# Varying a nanobody against an HTH tetR-type protein

The target is an HTH tetR-type domain-containing protein from Actinomycetes.

Target sequence: MSTDATPATDTRELIVAAAFTCFGRQGLQKATIVDIAKQAGVSRSTIYEYFSDKAAIVEACAEHASERFYREMAKAMDRGGTLEERLCAAAVFVTQARRVIASEKYFDEDAISLLLTKDAAVLLRECVEFFAPYLAAARLTGEVRKDLDVEAAGEWFARILFSLFSTPSPTLNLDDPDVTAEFVRAHVVRGFASERPRRR

Starting nanobody, numbered sequentially along the chain: EVQLVESGGGVVQPGGSLRLSCAASGFISFDGFNYWYRQAAGIERELIAAIYRSGKGAYVDSVKGRFTISRDNSENTMYLQMNSLRAEDTGLYYCATVVYLRRRSFATYWGQGTLVTVSS

Computed backbone of the complex, before any changes:
């Protein structure tokens, strides 16, 4: 008998992981609590100890996905030495994440569409909050205009990231990281620079 | 219960050095984007140093070359090494970090501050 522990995983996290699998395989509408219980290797009774209904599980999945997404995006941004490089890396991360998600065996366009429509305001606010510290620090160190409205610039950038994730380009191959990076550099963050007085 | 606790403040002569520490407890970890702020009497709190996930520091011009931000993730502690201190460095020094919370939001947690006095 071994007391050697695998990585600690609590039951709530097992249920959330199982739910991701079921939603990706069957779609949000078709996946049931029974399916999730079977996938997680737990009883329905156990699921109800943690979640009141399927909607509560969906919300937990969305929270987990957001936390992981921002953690991984921050890692990609760490390779940049300037604000511009970090924001370009964030955009590349977003377009590459879309490609990966779209190619998954468990991909369910309906589940992704639900998250992007029902939670759009929450997702936008999250993204704005994520970028605000980066912009504030860059303003302090002179990388961007001293009069930059951090909240407005963050929302502008977040809206562009949303668009890059959700909307195909009619003219650009956004799957190409260099194309995405150049688009951001030339057209998205150009107005952040400190060289010119900002129009009010 | 989650706290950031600064220490290492005190009285020092101009030209001297101090090392401030910020210890995190609870669920806070210094594995992301972290800050040092300072507040002089009668002045708004100002960001003076930031450390990125990579470990790279960024500094306001008035402290660049004199102050160094760093962290030790194994001790869950962030530091501000302050050298060549000047009278205008006198103030309360705060650490801060951004934490992802449930309900898909980010929050900034602050320490209580440690006083640095540069007295000639």

Nothing here was measured; all structures and outcomes are computed predictions.

## R103G/A107R

Both changes fall in the binder's CDR3 loop, where R103 hydrogen-bonds through its backbone to target E63 and A107 has no steady contact. The predicted annotation for R103G/A107R is strongly affinity-enhancing, and this variant becomes the incumbent, the design on which further changes are made.

G103 keeps the backbone bond and R107 finds no lasting partner, so the contacts do not explain the gain. Glycine may let the loop bend more comfortably, but either change could be responsible.

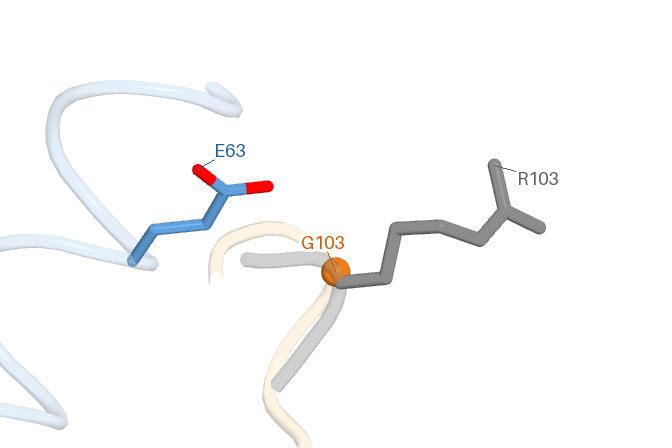
R103G beside target E63, with the old side chain in gray, the new residue in orange and the target in blue. Throughout, dashed lines are the polar contacts of just the one model drawn; the description keeps to bonds found in a majority of the models.

## F33D

In CDR1, F33 rests against target P133, Y134 and A137. Engineered into the incumbent, F33D is predicted to loosen binding sharply, so F33 stays.

The variant cannot be placed on the target with confidence. Aspartate probably suits this largely nonpolar patch poorly, since it covers less surface than a ring and its charge is costly to bury.

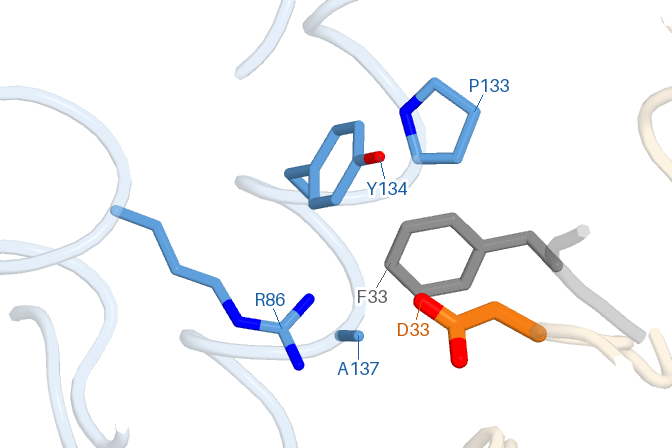
F33D with target R86, P133, Y134 and A137.

## F33I/F106Y

This variant alters F33 on that same patch, along with CDR3's F106, which lies against target Y70, E126, E129 and F130 and makes a backbone hydrogen bond to E129. Predicted binding with F33I/F106Y holds, and the incumbent is unchanged.

I33 still covers target P133 and Y134. Y106 keeps its contacts with target E129 and F130 but loses Y70 and E126, while binder Y52 and R53 pick up packing elsewhere. Retaining a hydrophobe at 33 and an aromatic ring at 106 appears to be enough.

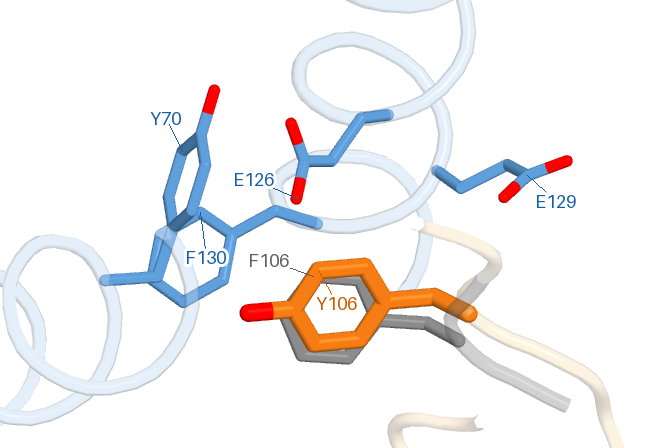
F106Y among target Y70, E126, E129 and F130.

## Y100W

Y100, in CDR3, sits against target S66, E67 and E126 and hydrogen-bonds to E126. The computed annotation for Y100W is affinity-reducing, and the change is dropped.

Tryptophan keeps the packing and also reaches target Y70, but the hydrogen bond disappears. Its bulk, the missing bond or both may outweigh the added contact.

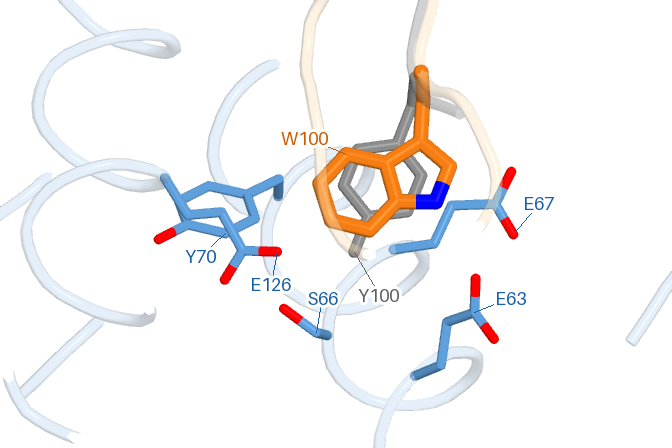
Y100W with target E63, S66, E67, Y70 and E126.

## K56R/G103R

K56, in CDR2, has no steady partner in the incumbent, while G103 bonds through its backbone to target E63. Built into the incumbent, K56R/G103R greatly loosens modelled binding and is set aside.

R103 keeps the backbone bond, R56 sits near the like charge of target R86, and binder R53 loses its salt bridge to target D78. Charge repulsion and a less flexible CDR3 are both plausible causes.

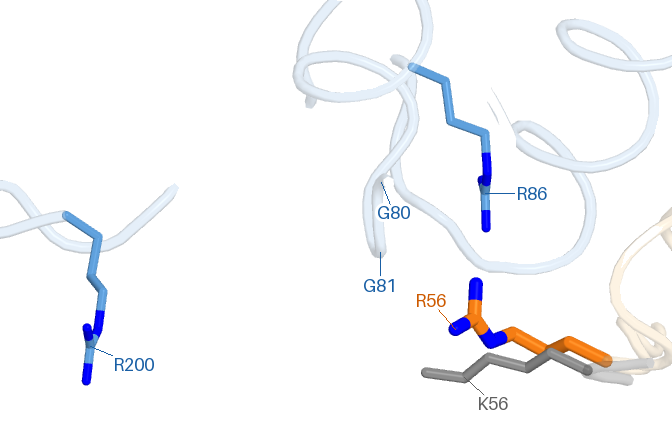
K56R near target G80, G81, R86 and R200.

## G103S/F106K

Here the changes involve G103, with its backbone bond to target E63, and F106, whose ring meets target Y70 and F130. Predicted binding with G103S/F106K worsens severely, so the incumbent stands.

No reliable arrangement of the complex emerges. Lysine might seem a match for target E126 and E129, but it probably cannot replace a ring between aromatic neighbours. The serine may contribute too.

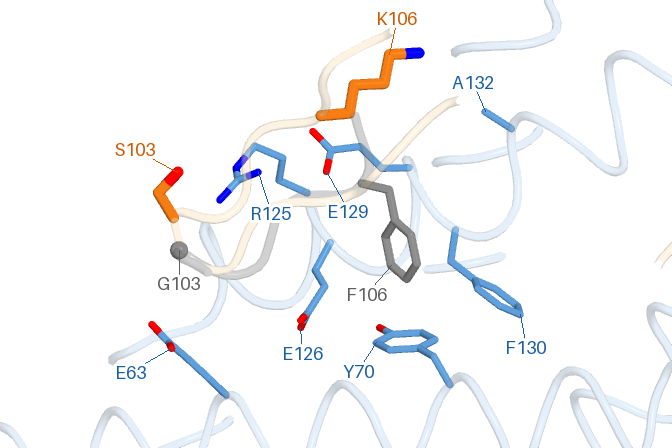
G103S/F106K laid onto the earlier design's pose, with target E63, Y70, E126, E129 and F130.

## R104N

CDR3's R104 forms a salt bridge with target E59 and stretches along A62, E63, V122 and E126. The predicted annotation for R104N is affinity-reducing, and arginine is retained.

N104 makes no lasting contact, although binder Y52 and S54 gain some packing. The short, neutral amide seems unable to engage this acidic region.

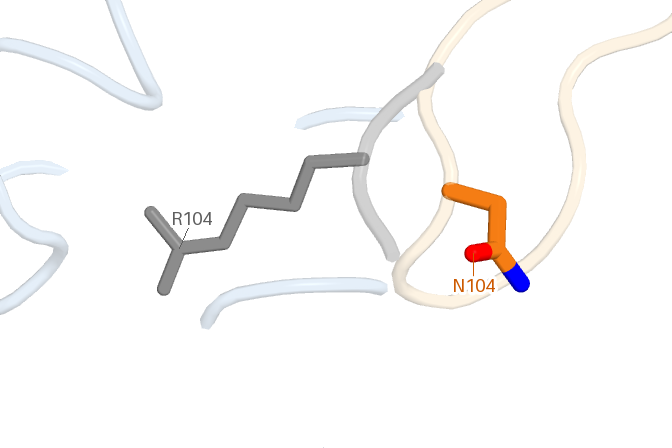
R104N with the old binder laid onto the new pose and no target residue near enough to draw.

## S54N/Y100F

S54, in CDR2, only grazes target D78, while Y100 meets target S66, E67 and E126 and hydrogen-bonds to the last. Introduced together, S54N and Y100F are predicted to preserve binding, and neither is carried forward.

N54 gains a hydrogen bond to the backbone of target D78, and F100 keeps the packing without its own bond. The effects may cancel, or the tyrosine hydroxyl may matter little, which would point to bulk as tryptophan's problem.

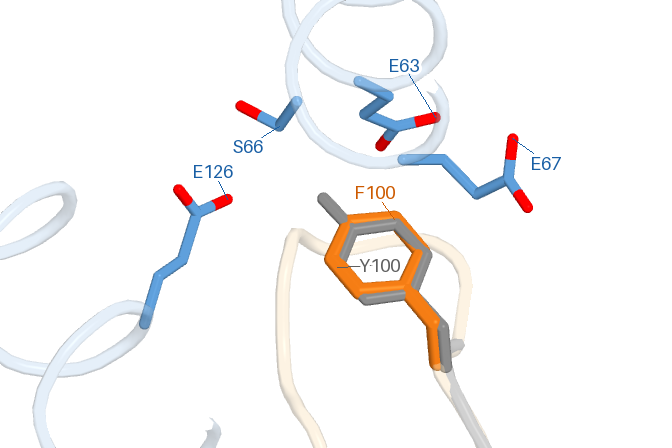
Y100F with target E63, S66, E67 and E126.

## Y35N/G103A

CDR1's Y35 leans on target P133, and G103 has its backbone bond to target E63. Computed binding with Y35N/G103A worsens greatly, and the pair is discarded.

A103 keeps the bond, but N35 loses the proline, and binder R53 slips off target A74. Aromatic rings stack well on proline, so that loss is a likely cost, though adding a side chain at 103 could also hurt.

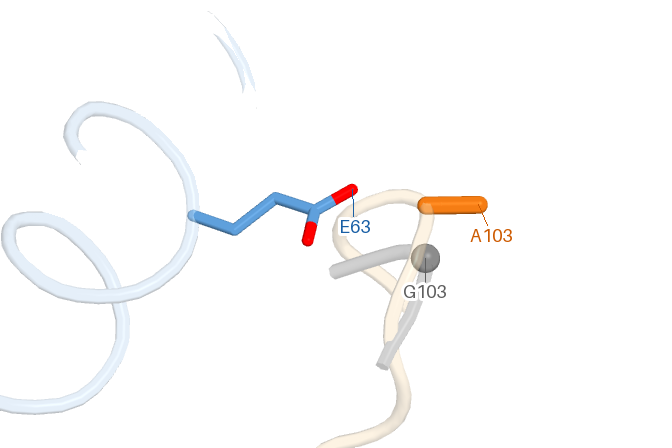
G103A beside target E63.

## R53T/K56S

In CDR2, R53 lies against target A74 and D78 and forms a salt bridge with D78, while K56 has no regular contact. The modelled annotation for R53T/K56S is affinity-neutral, leaving the incumbent in place.

T53 still touches target D78, and S56 brushes target R86. Binder Y52 and S54 gain contacts with target Y134 and D78, respectively. The salt bridge looks dispensable here, perhaps offset by that packing or by having less positive charge near target R86.

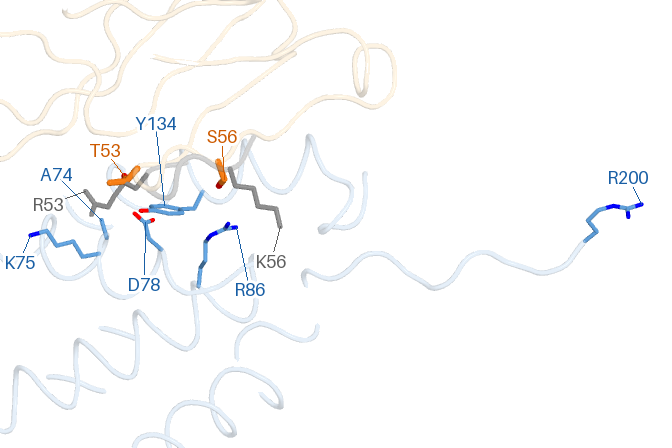
R53T/K56S with target A74, K75, D78, R86 and Y134.

## S54T

Binder S54 makes only glancing contact with target D78. Engineered into the incumbent, S54T is predicted to tighten binding, and this variant becomes the new incumbent.

T54 now settles against target D78. Threonine keeps the hydroxyl and adds a methyl group, which probably fills a small gap. As the only change, it can take the credit.

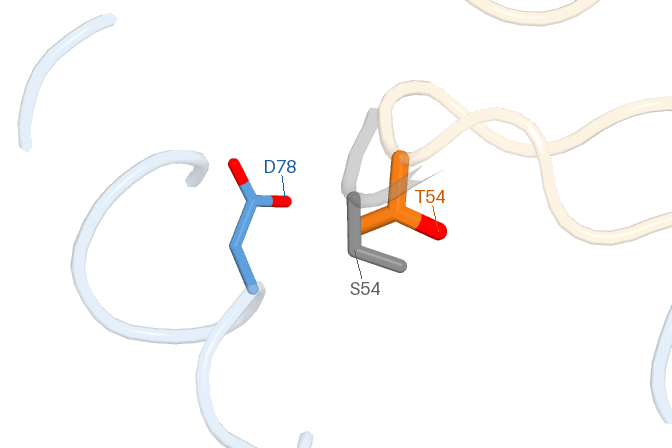
S54T beside target D78.

## Y59F/R104Q

CDR2's Y59 skims target L140. In the current incumbent, R104 forms salt bridges with target E59 and D119 and lies along A62, E63, S66, V122 and E126. Predicted binding with Y59F/R104Q holds, and the incumbent stays.

F59 still skims the leucine, Q104 has no steady contact, and binder F106 loses its backbone bond to target E129. Meanwhile, binder R102 leaves the like-charged target R12, forms salt bridges with target E13 and E67, and touches H64. That rearrangement may compensate for the losses.

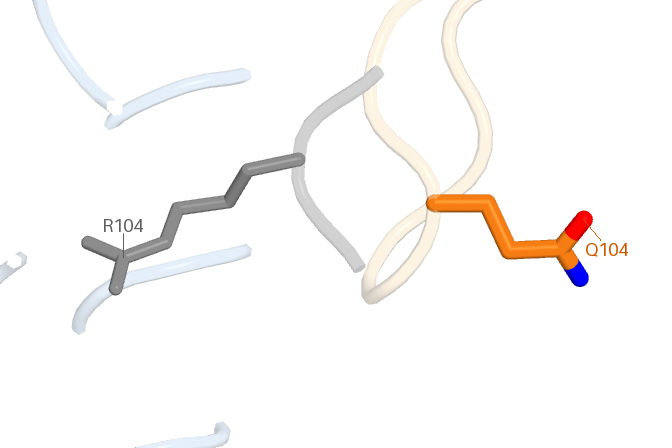
R104Q with the old binder laid onto the new pose and no target residue within drawing range.

## F106V

Binder F106 nestles among target Y70, E126, E129 and F130, with its backbone bonded to E129. The predicted annotation for F106V is strongly affinity-reducing, so phenylalanine remains.

Valine still touches target Y70, E129 and F130, but loses E126 and the backbone bond. Binder Y100 gains contact with the target's aromatic pair, while R53 and T54 lose packing. A small, branched side chain apparently cannot fill this site as a ring does.

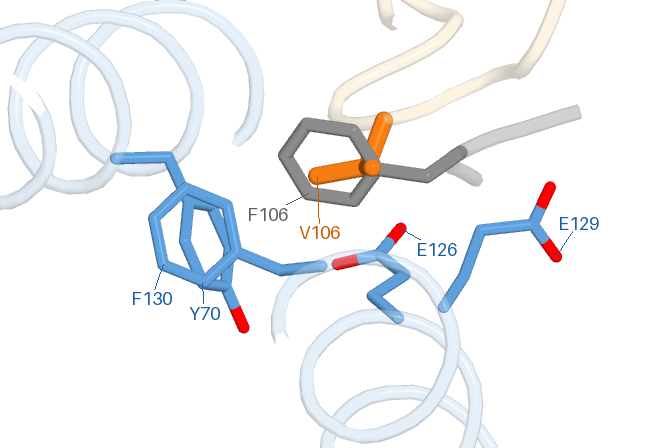
F106V among target Y70, E126, E129 and F130.

## Y35A/G103R

Binder Y35 rests on target P133, and G103 bonds through its backbone to target E63. Placed in the incumbent, Y35A/G103R is expected to loosen binding drastically and is not kept.

The prediction gives no dependable pose from which to read contacts. The result echoes Y35N/G103A, and again the lost ring cannot be separated from the lost glycine.

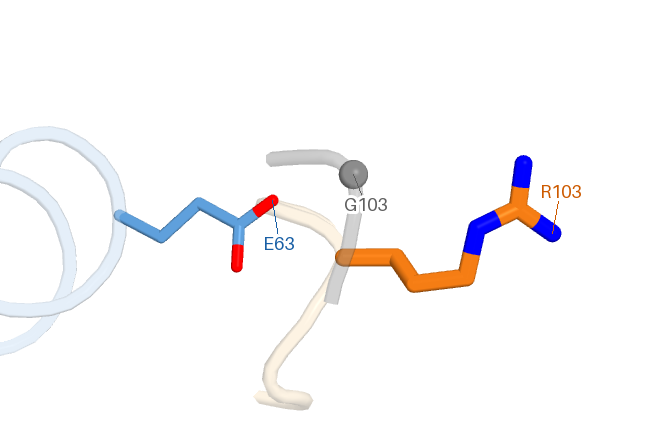
G103R beside target E63.

## Y100H/R104H

Y100 now lies against target E67 and E126, hydrogen-bonding to the latter, while R104 pairs with target E59 and D119. Predicted binding with Y100H/R104H improves, making this variant the incumbent.

H100 keeps the bond to target E126 and meets E67 and Y70. H104 trades the salt bridges for hydrogen bonds to target E59 and E126, and fits against E63, V122, L123 and E126. Elsewhere, framework L47 gains target A136, and binder S105 loses a hydrogen bond to target E129. Compact rings that donate hydrogen bonds plausibly suit this acidic, partly nonpolar surface, though neither histidine is tested alone.

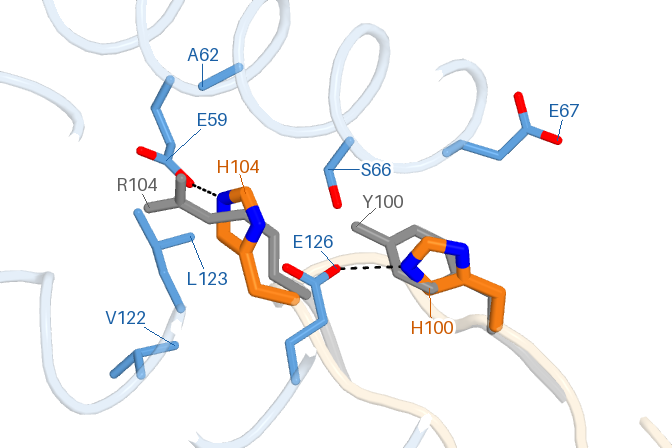
Y100H/R104H with target E59, E67, V122, L123 and E126.

## H100Y/F106V

H100 bonds to target E126 and touches E67 and Y70, next to F106 in its site by target Y70 and F130. The computed annotation for H100Y/F106V is strongly affinity-reducing, and both changes are dropped.

Y100 now contacts only target F130. V106 keeps its neighbours but lacks the backbone bond to target E129, and binder H104 loses some packing and its bond to target E126. Valine is the likelier cause, given its large effect alone.

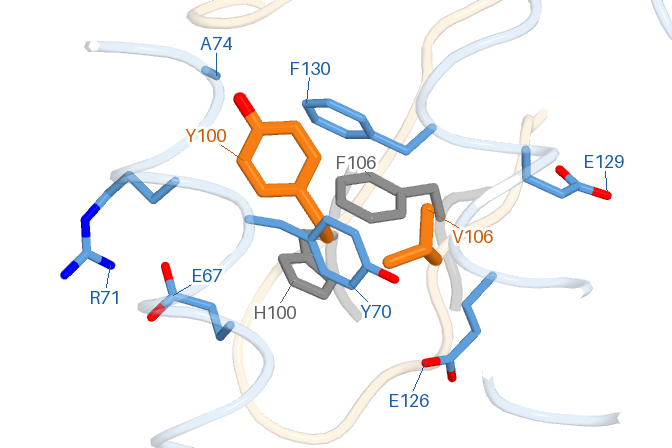
H100Y/F106V with target E67, Y70, E126, E129 and F130.

## Y35F/R53K

Y35 sits on target P133, while R53 touches target A74 and forms a salt bridge with D78. Engineered into the incumbent, Y35F/R53K loosens predicted binding and is left behind.

F35 keeps the proline contact, but K53 only brushes target R71, K75 and D78. Since the variant with T53 managed without a salt bridge, lost packing or an unpaired charge near basic target residues is a more plausible cost. The missing hydroxyl at 35 may also count.

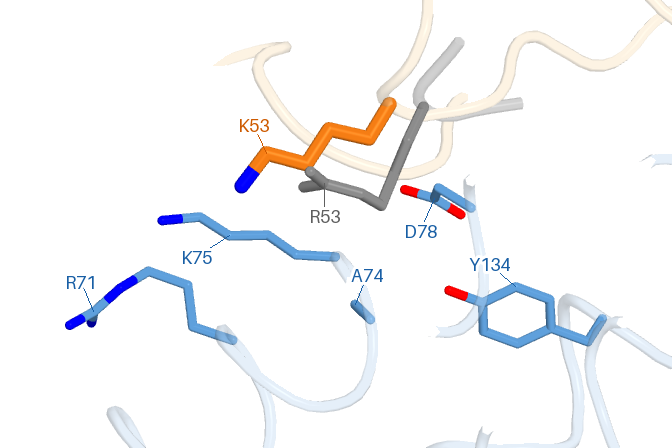
R53K with target R71, A74, K75, D78 and Y134.

## A50K

A50, in CDR2, lightly touches target A137 and L140. Modelled binding with A50K worsens sharply, so alanine stays.

The nanobody has no convincing placement on the target. A long, charged side chain probably finds neither room nor a partner against this nonpolar surface.

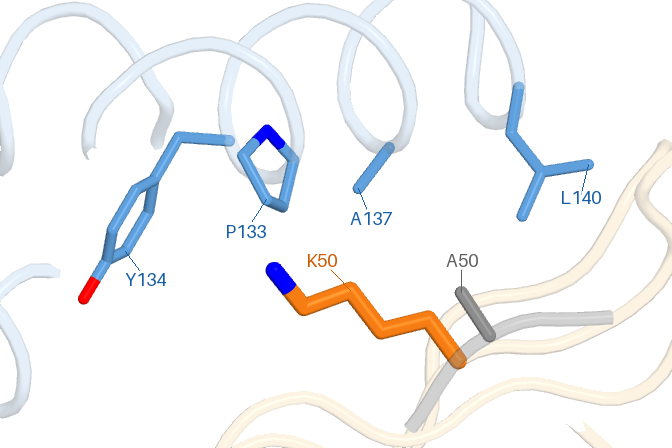
A50K with target P133, Y134, A137 and L140.

## The design with S54T/Y100H/R103G/R104H/A107R

The best design overall combines R103G/A107R, S54T and Y100H/R104H. It ranks far above the start in predicted binding, and its interface is modelled with confidence.

Final sequence: EVQLVESGGGVVQPGGSLRLSCAASGFISFDGFNYWYRQAAGIERELIAAIYRTGKGAYVDSVKGRFTISRDNSENTMYLQMNSLRAEDTGLYYCATVVHLRGHSFRTYWGQGTLVTVSS

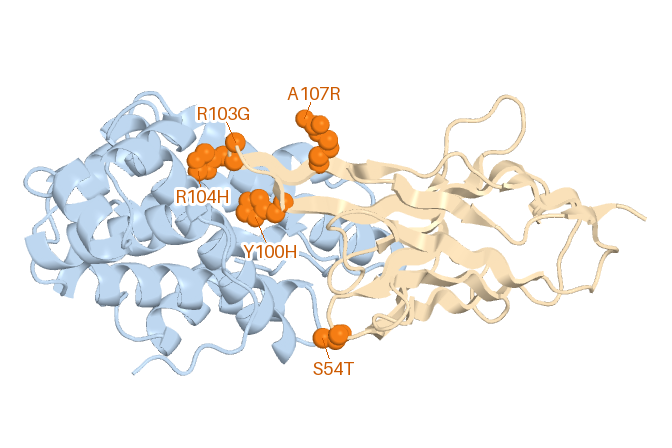
The whole final complex, with the target in pale blue, the binder in pale orange and side chains that differ from the start as orange spheres.

## What this target wants from a binder

The predictions favor an aromatic ring at binder position 106, against target Y70 and F130, and a hydrophobe at 33, over target P133 and Y134. Nearby, they favor a small residue at 50 and, on evidence from paired changes only, tyrosine at 35.

Along the target's acidic stretch of E59, E63, E67 and E126, the preferred combination is histidine at binder positions 100 and 104 with glycine at 103. Every variant replacing that glycine fares far worse, although each carries another change too. At target D78, the predictions favor threonine at binder position 54 and a residue at 53 that stays in contact, as arginine and threonine do.

They disfavor charge against the nonpolar patch, as with aspartate at 33 or lysine at 50, along with loss of the ring at 106, bulky tryptophan at 100 and short asparagine at 104.